# Fitting a minibinder to a SEC7 domain-containing protein

Our target is a SEC7 domain-containing protein from Caenorhabditis japonica, possibly just one domain of it: MFQGEGLSKSAIGEILGDNRPFALETLDLFTREHRLHNVPIVPALRQYLFSFRLPGESQKIDRILIKFAEIYVEQNPDYGSADQAHTVAYSCIMVNTLLHNPNVKDKPSLEKYIEMNEDLLATGSITVEQLTEVFQSVSVTQFKIPDEVAATGKGSVDDILLHAEREGWLFNKAVILF

We start from this 70-residue helical minibinder: EEEEEEFAFQLLALFLAAASRRSPKLAIALLRLAKFFVEFIADEEESEELIELIEERMEYYEEIVEEEEQ

This is the structural model for those sequences.
Amino acid sequence: MFQGEGLSKSAIGEILGDNRPFALETLDLFTREHRLHNVPIVPALRQYLFSFRLPGESQKIDRILIKFAEIYVEQNPDYGSADQAHTVAYSCIMVNTLLHNPNVKDKPSLEKYIEMNEDLLATGSITVEQLTEVFQSVSVTQFKIPDEVAATGKGSVDDILLHAEREGWLFNKAVILF
Amino acid sequence: EEEEEEFAFQLLALFLAAASRRSPKLAIALLRLAKFFVEFIADEEESEELIELIEERMEYYEEIVEEEEQ
Repeated sequence: MFQGEGLSKSAIGEILGDNRPFALETLDLFTREHRLHNVPIVPALRQYLFSFRLPGESQKIDRILIKFAEIYVEQNPDYGSADQAHTVAYSCIMVNTLLHNPNVKDKPSLEKYIEMNEDLLATGSITVEQLTEVFQSVSVTQFKIPDEVAATGKGSVDDILLHAEREGWLFNKAVILF
Repeated sequence: EEEEEEFAFQLLALFLAAASRRSPKLAIALLRLAKFFVEFIADEEESEELIELIEERMEYYEEIVEEEEQ
């Protein structure tokens, strides 16, 4: 149903992150259209997050990652729980930030990063093997952020500018993760 | 420096959002990880403020864990 045709990736991201019932249904349908069966989780997340622009607000980001995790486990039932998939997806965002965001002063080694996650590992939501996979994959290849212009035919330049200006204080806080 | 403060706050907000949807024990673990992240991204003065906020939120979850263990 919702195909994203004619909308910028930024506009798609804002719709997908919204808490209203129509947007929640749209997020579900949009996420289900991705073919993630037998795709390892990090590459799956890469293709998913490249198909739209993550919105700026933290609650919207979290909602999107929860839906990704639910659908991923549905399409890959042997992976584990949705909670585990969500933790791995979250780790991808965090590791990408630590290793590739220019605002980060120092970069941890893999061994330091495992140490930082000691308490999280103790909970069982993520394993050392999963953390290592995430760290190594993201270290080699940064998550790519879709270009607003690359969304072809600039859905609406005025909408993009108005969106940024009207919600600038919220978006300024969120846009930096990538 | 304003950009660094906004970045650290934004990252903390993401940790808080993730923690709010998890069990109290997992939330505490995520917040402890957030303290390490603050050390990598914030200056010393900003770190002190952010760490205090993180520790206040951890206290909230620690009280829940203590009540559940009684």

The site is largely helical, with a hydrophobic center around the target's Tyr90, Met94, Leu98 and Met116 and acidic residues, Asp62, Asp83 and Asp119, at its edges. The binder lays helices 1 and 2 across the center and pairs arginines with the acids. Every structure and outcome here is computed, and none is measured by experiment. Each variant is built on the running best and compared with it.

## Helix 1 and the start of helix 2

We begin with Glu6Phe + Phe15Asn + Ala17Ser, which is predicted to be very harmful. Before the change, the binder's Glu6 grazes the target's Ile176, Phe15 rests on Met94 and Ala17 on Ser58. Afterward, no reliable pose emerges. A polar asparagine seems a poor partner for methionine, but we cannot separate the three substitutions.

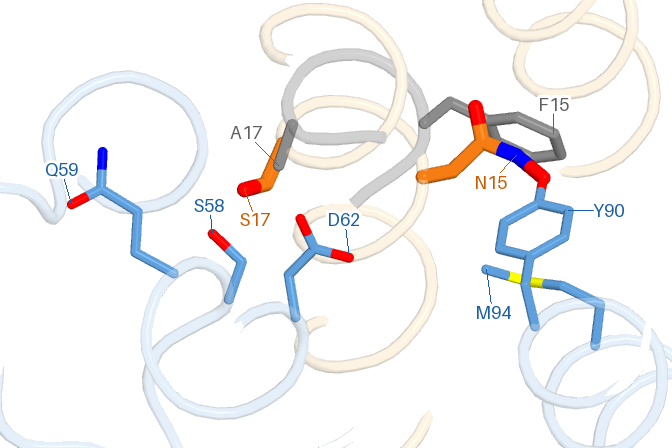
Ala17Ser and Phe15Asn near the target's Ser58, Tyr90 and Met94, with old side chains gray, new ones orange and target residues blue. In every panel, a dashed line is a polar contact in that particular model; a bond that most other predictions lack is treated as absent in the text.

Ala13Ser is predicted to improve binding. Alanine only brushes the target's Ser58, whereas serine makes a hydrogen bond to it involving the backbone, and nearby binder residues pick up contacts with the target's Ile176 and Leu177. A small polar side chain plausibly suits this polar neighbor. This becomes the running best.

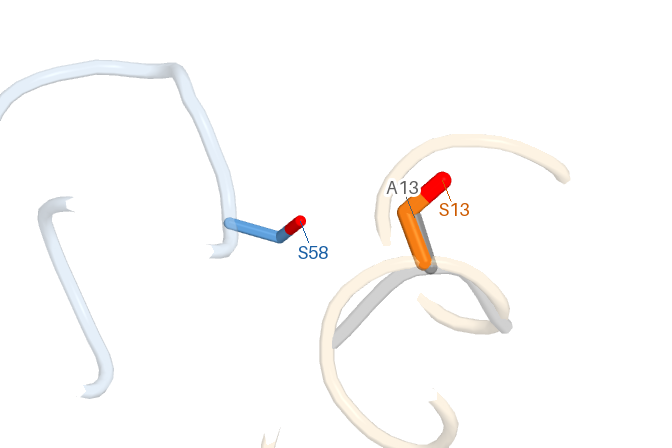
Ala13Ser beside the target's Ser58.

With Phe7Tyr we get a large predicted loss. The binder's phenylalanine lies against the target's Thr97, Asn101, Asn103, Val104, Ile176 and Leu177. Tyrosine hydrogen-bonds to Asn101 but lets go of the valine, isoleucine and leucine. In this pose, the new bond apparently cannot repay the lost hydrophobic packing.

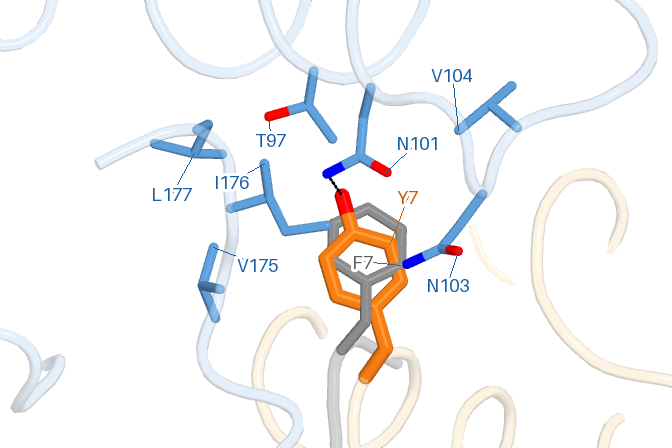
Phe7Tyr among target residues including Thr97, Asn101, Val104 and Ile176.

Leu26Asn, in helix 2, is predicted to impair binding severely. Leucine leans on the target's Thr123 and Ser125; asparagine instead touches Asp83 and hydrogen-bonds to Thr87. The binder shifts, and its distant Phe7 loses the target's Asn103 and Val104. The leucine's nonpolar bulk may help seat the whole helix pair.

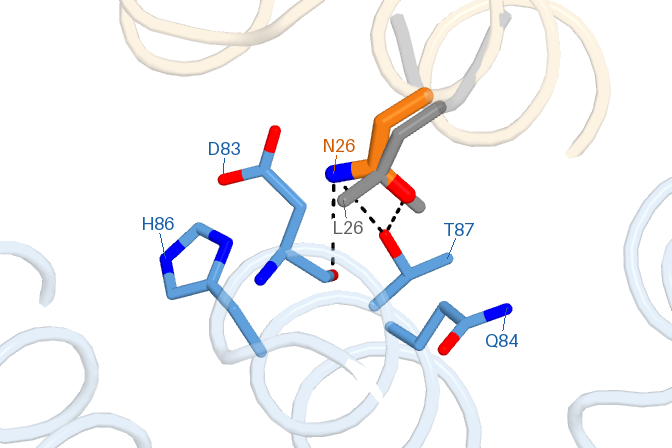
Leu26Asn near the target's Asp83, His86 and Thr87, with the old binder laid onto the new pose.

Glu3Gly + Phe7Tyr + Leu14Glu is predicted to be highly damaging, and the complex cannot be modelled with confidence. The binder's Glu3 has no stable partner to lose, but Leu14 sits against the target's Ile61, Tyr90 and Met94, where burying a charge should be costly. Phe7Tyr already fares badly alone, though, so the glutamate's share is unknown.

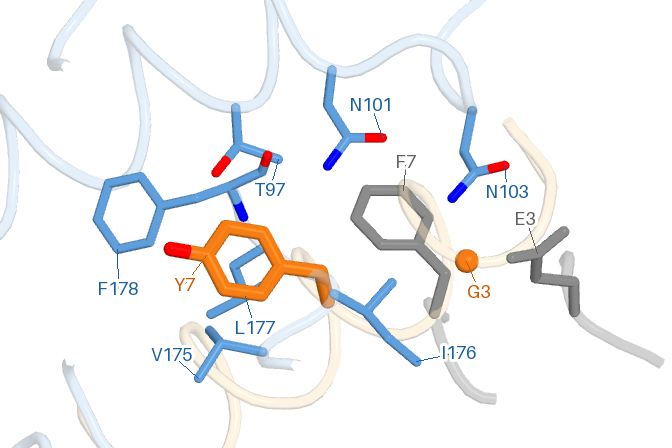
Phe7Tyr and Glu3Gly near the target's Asn101, Asn103 and Ile176, with the variant laid onto the earlier pose.

Phe15Ile is predicted to be harmful. Both side chains touch the target's Tyr90 and Met94, but a backbone hydrogen bond to Tyr90 disappears, and the pose moves, pulling the binder's Phe7 off Thr97 and Asn101. Isoleucine branches close to the backbone, so shape may matter here as well as hydrophobicity.

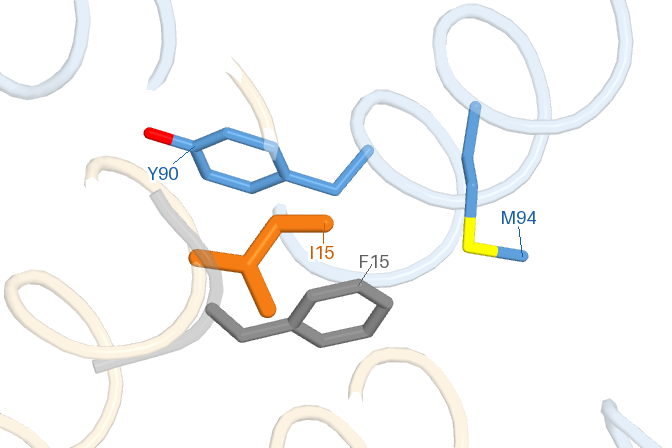
Phe15Ile against the target's Tyr90 and Met94.

For Glu6Leu, the prediction is a large loss. The binder's glutamate rests on the target's Ile176, which sounds like a good neighbor for leucine, yet the variant finds no dependable pose. The contacts do not explain this.

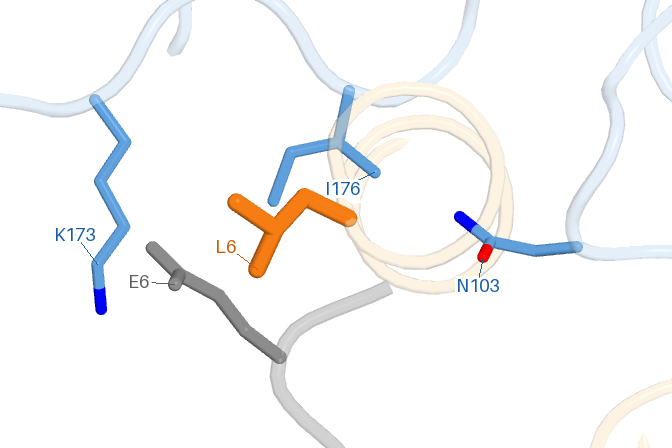
Glu6Leu near the target's Asn103, Lys173 and Ile176, with the variant laid onto the earlier pose.

## Helix 2 and the connecting loop

Ala17Asn + Arg22Leu + Phe40Tyr is predicted to be advantageous. The binder's position 17 leaves the target's Ser58 and Gln59. In the loop, Leu22 simply rests on Asp83, giving up arginine's salt bridge there and its hydrogen bonds to His86 and Thr87. Tyr40 keeps phenylalanine's contacts with Leu98, Asp106, Pro108 and Met116 and adds Val104; a ring with a polar tip may suit this mixed surface.

The binder also resettles, taking Phe7 away from the target's Thr97 and Asn101 and onto Ile61. No single substitution can claim the gain, and all three go into the running best.

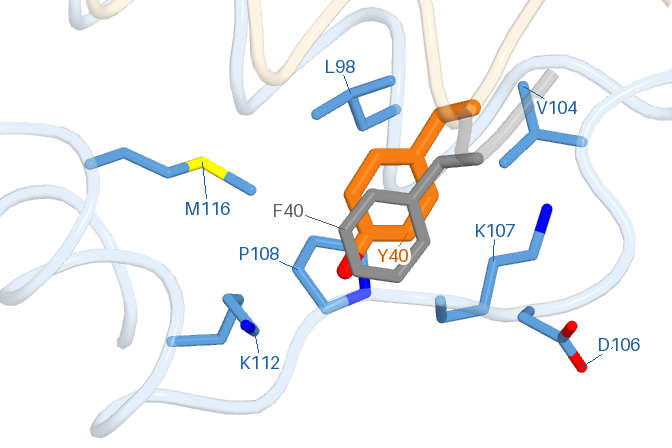
Phe40Tyr among target residues including Leu98, Val104, Asp106, Pro108 and Met116.

Glu4Asp + Gln10Thr + Lys25Phe + Leu30Thr is predicted to impair binding. The binder's Asp4 retains glutamate's contacts with the target's Asn101 and Pro102, Thr30 stays on Tyr90, and Phe25 gains packing on Asp119 and Thr123. But Thr10 loses glutamine's hydrogen bonds to Ser58 and its reach to Gly56 and Glu57. That shortening is a plausible cause, though it is not tested alone.

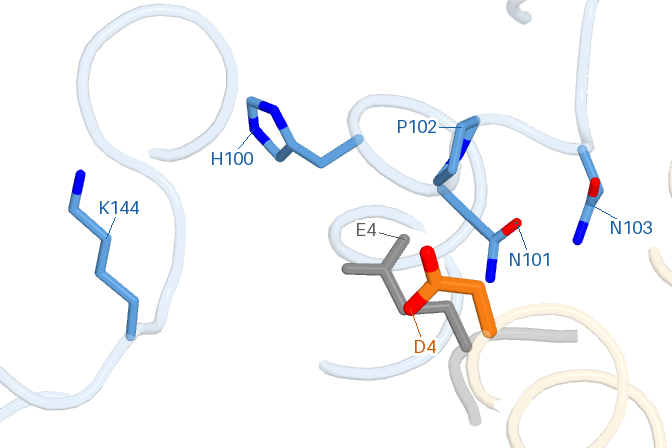
Glu4Asp near the target's Asn101, Pro102 and Asn103.

Leu22Ile + Arg32Lys + Phe36Ile + Ile41Ala brings a large predicted loss. The binder's Ile22 still meets the target's Asp83, but Lys32 pairs only with Asp119, where arginine also bridges to Glu118. Ile36 holds Met116 while losing Lys112 and Glu115, and Ala41 gives up a faint touch on Leu98 and Val104. The pose shifts, perhaps because helix 2 now covers less of the target.

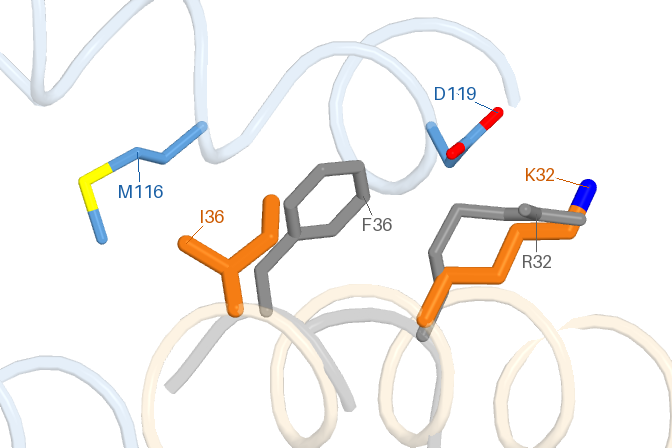
Arg32Lys and Phe36Ile by the target's Met116 and Asp119, with the old binder laid onto the new pose.

## The N-terminal end and the hydrophobic center

We return to Phe7Tyr, and on this running best it is predicted to be harmless. The ring trades the target's Ile61 for Gly56, and the design is left as it was. Position 7 has moved since the earlier attempt and no longer has the Val104 patch in the same role, which may be why the hydroxyl costs so little. A substitution's effect depends on the pose.

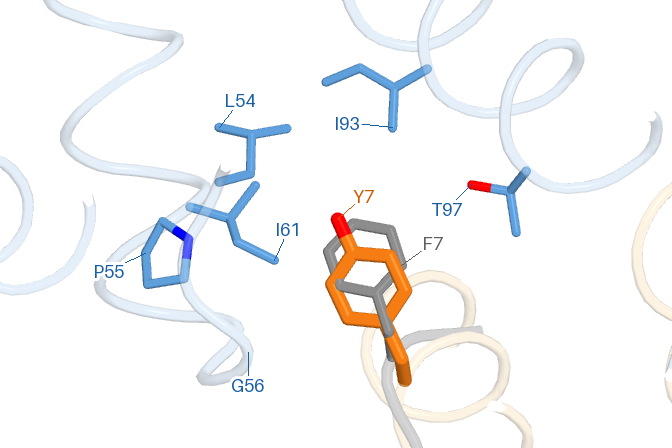
Phe7Tyr near target residues including Gly56, Ile61 and Ile93.

Glu4Ala is predicted to be tolerated, with no gain to carry forward. Alanine preserves the backbone hydrogen bond to the target's Asn101 and the contact with Pro102, suggesting that the binder's acidic side chain adds little here.

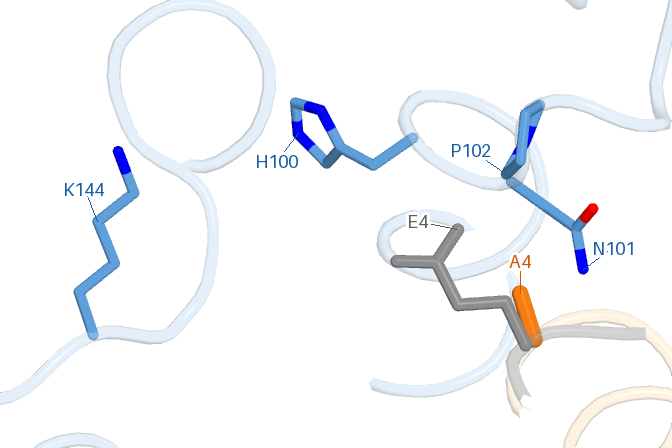
Glu4Ala beside the target's Asn101 and Pro102.

Phe7Tyr + Phe15Tyr + Leu33Val + Phe37Met is predicted to be severely damaging, leaving no trustworthy pose. In the running best, the binder's Phe15, Leu33 and Phe37 all converge on the target's Met94, with Leu33 also reaching Met116 and Phe37 reaching Leu98. Since Phe7Tyr alone is tolerated here, suspicion falls on reshaping this hydrophobic cluster, without singling out any member.

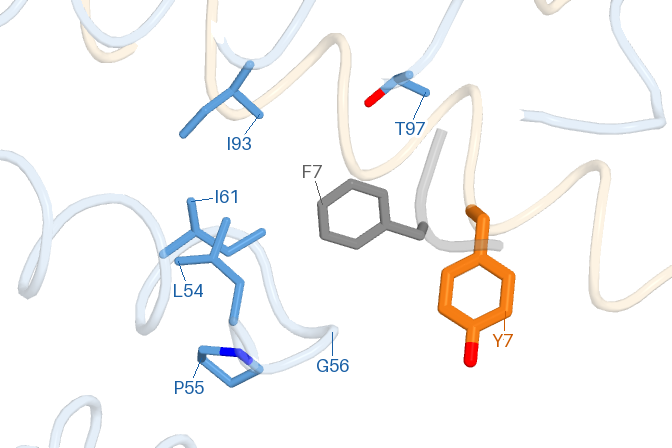
Phe7Tyr near the target's Gly56, Ile61 and Ile93, with the variant laid onto the earlier pose.

## Helices 1 and 3

Leu16Ile + Glu49Lys + Leu50Val + Arg57Met gives a predicted gain. None of the four original side chains has a lasting target contact. Now the binder's Ile16 grazes the target's Ile160, and in helix 3, Lys49 lies on Leu161, Val50 on Val157 and Met57 on Trp169. The binder's Asn17 also finds a hydrogen bond to His163. Covering a further hydrophobic surface probably explains the gain, which belongs to the set as a whole. All four are kept.

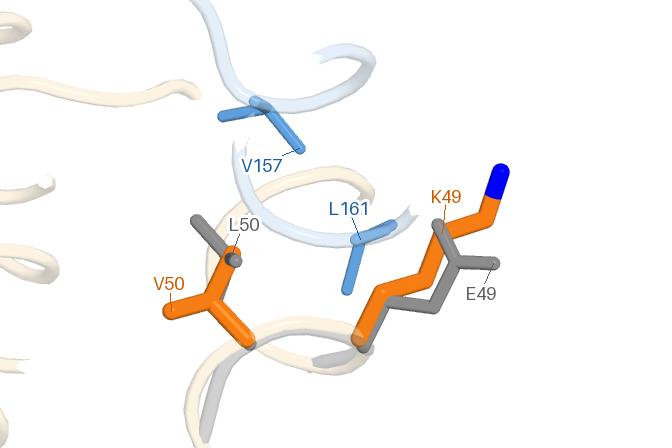
Leu50Val and Glu49Lys by the target's Val157 and Leu161, with the old binder laid onto the new pose.

Phe15Met is predicted to be helpful. Methionine keeps the ring's partners, the target's Tyr90 and Met94, while the binder's Leu11 gains contact with both and Ala18 regains Tyr90. A flexible, unbranched chain may let helix 1 settle more closely than phenylalanine or isoleucine does. This is our new running best.

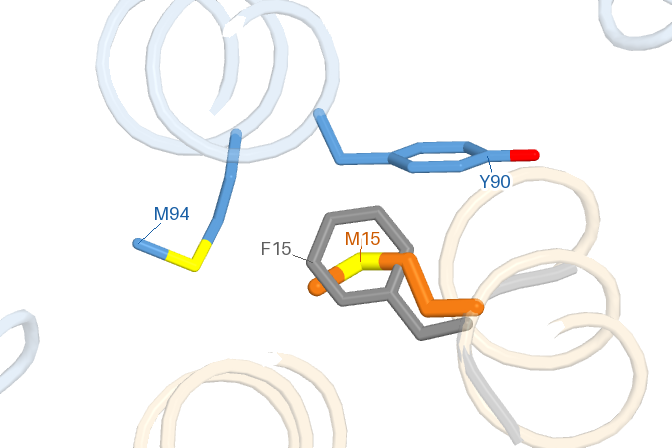
Phe15Met against the target's Tyr90 and Met94.

Glu4Ile + Phe9Tyr + Glu52Asp leaves predicted binding essentially unchanged and is not adopted. The binder's position 4 loses a marginal touch on the target's Ala151 and Thr152, Tyr9 adds Gly155 to phenylalanine's Ser156 and Val157, and position 52 stays clear of the target. Little is lost or added at the interface, which fits the outcome.

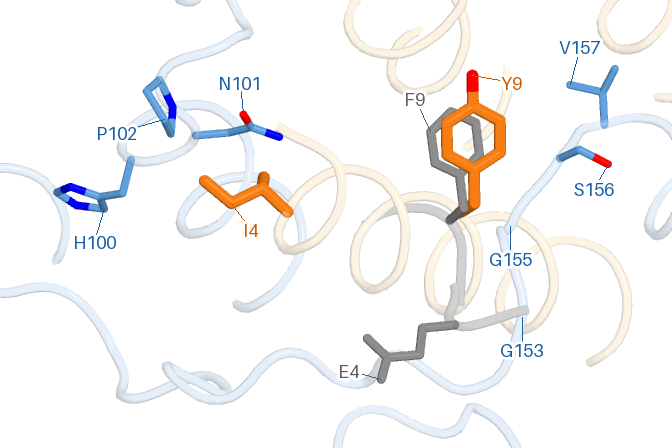
Phe9Tyr and Glu4Ile with target residues including Pro102, Gly155, Ser156 and Val157.

Arg21Lys is predicted to be harmless, though no improvement, so arginine stays. Either side chain forms a salt bridge with the target's Asp62, suggesting that the positive charge matters more than the group carrying it.

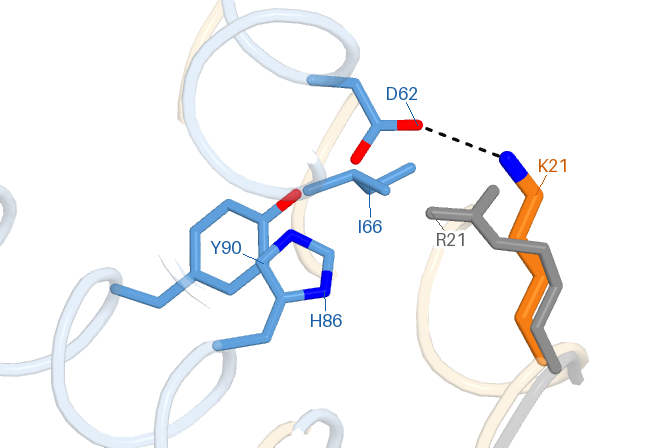
Arg21Lys near the target's Asp62, Ile66, His86 and Tyr90.

## The whole interface

The best design overall is the Phe15Met variant: EEEEEEFAFQLLSLMINAASRLSPKLAIALLRLAKFFVEYIADEEESEKVIELIEEMMEYYEEIVEEEEQ

It carries Ala13Ser + Phe15Met + Leu16Ile + Ala17Asn + Arg22Leu + Phe40Tyr + Glu49Lys + Leu50Val + Arg57Met. It is predicted to bind far better than the starting design, with a confidently modelled interface.

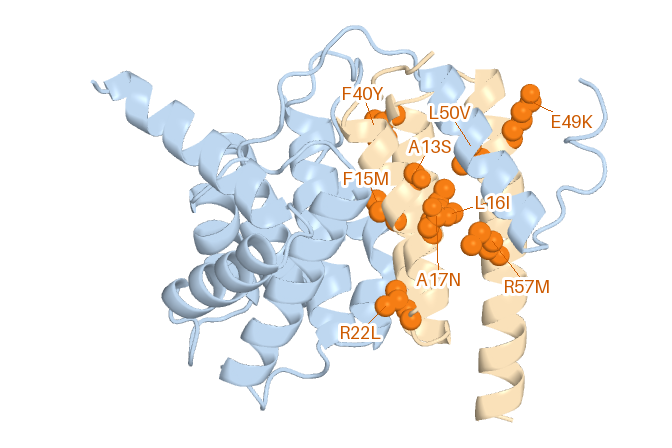
The final complex, with the target pale blue, the binder pale orange and the side chains that differ from the start as orange spheres.

So what does this target want? The predictions favor a hydrophobic center, with the binder's Leu11, Leu14, Met15, Leu33 and Phe37 covering the target's surface around Tyr90 and Met94, and a flexible methionine at 15. Beside it, they favor leucine at 26 and aromatic rings at 7, 36 and 40. A further hydrophobic surface, the target's Val157, Ile160, Leu161 and Trp169, takes nonpolar side chains from helices 1 and 3, including Leu12, Val50, Leu53 and Met57.

At the edges, the favored designs have polar side chains with enough reach: the binder's Gln10 to the target's Ser58, Asn17 to His163, arginine or lysine at 21 to Asp62, and Arg32 to Asp119. Serine is preferred to alanine at 13, although it ends up against Ile160, and position 4 is permissive.

The predictions argue against asparagine at 26, isoleucine at 15, leucine at 6, and tyrosine at 7 when that ring faces the target's Val104 and Ile176. Less certainly, because these changes come in groups, they discourage putting polar or charged residues in the center and shortening the side chains at 10, 32, 33 and 36.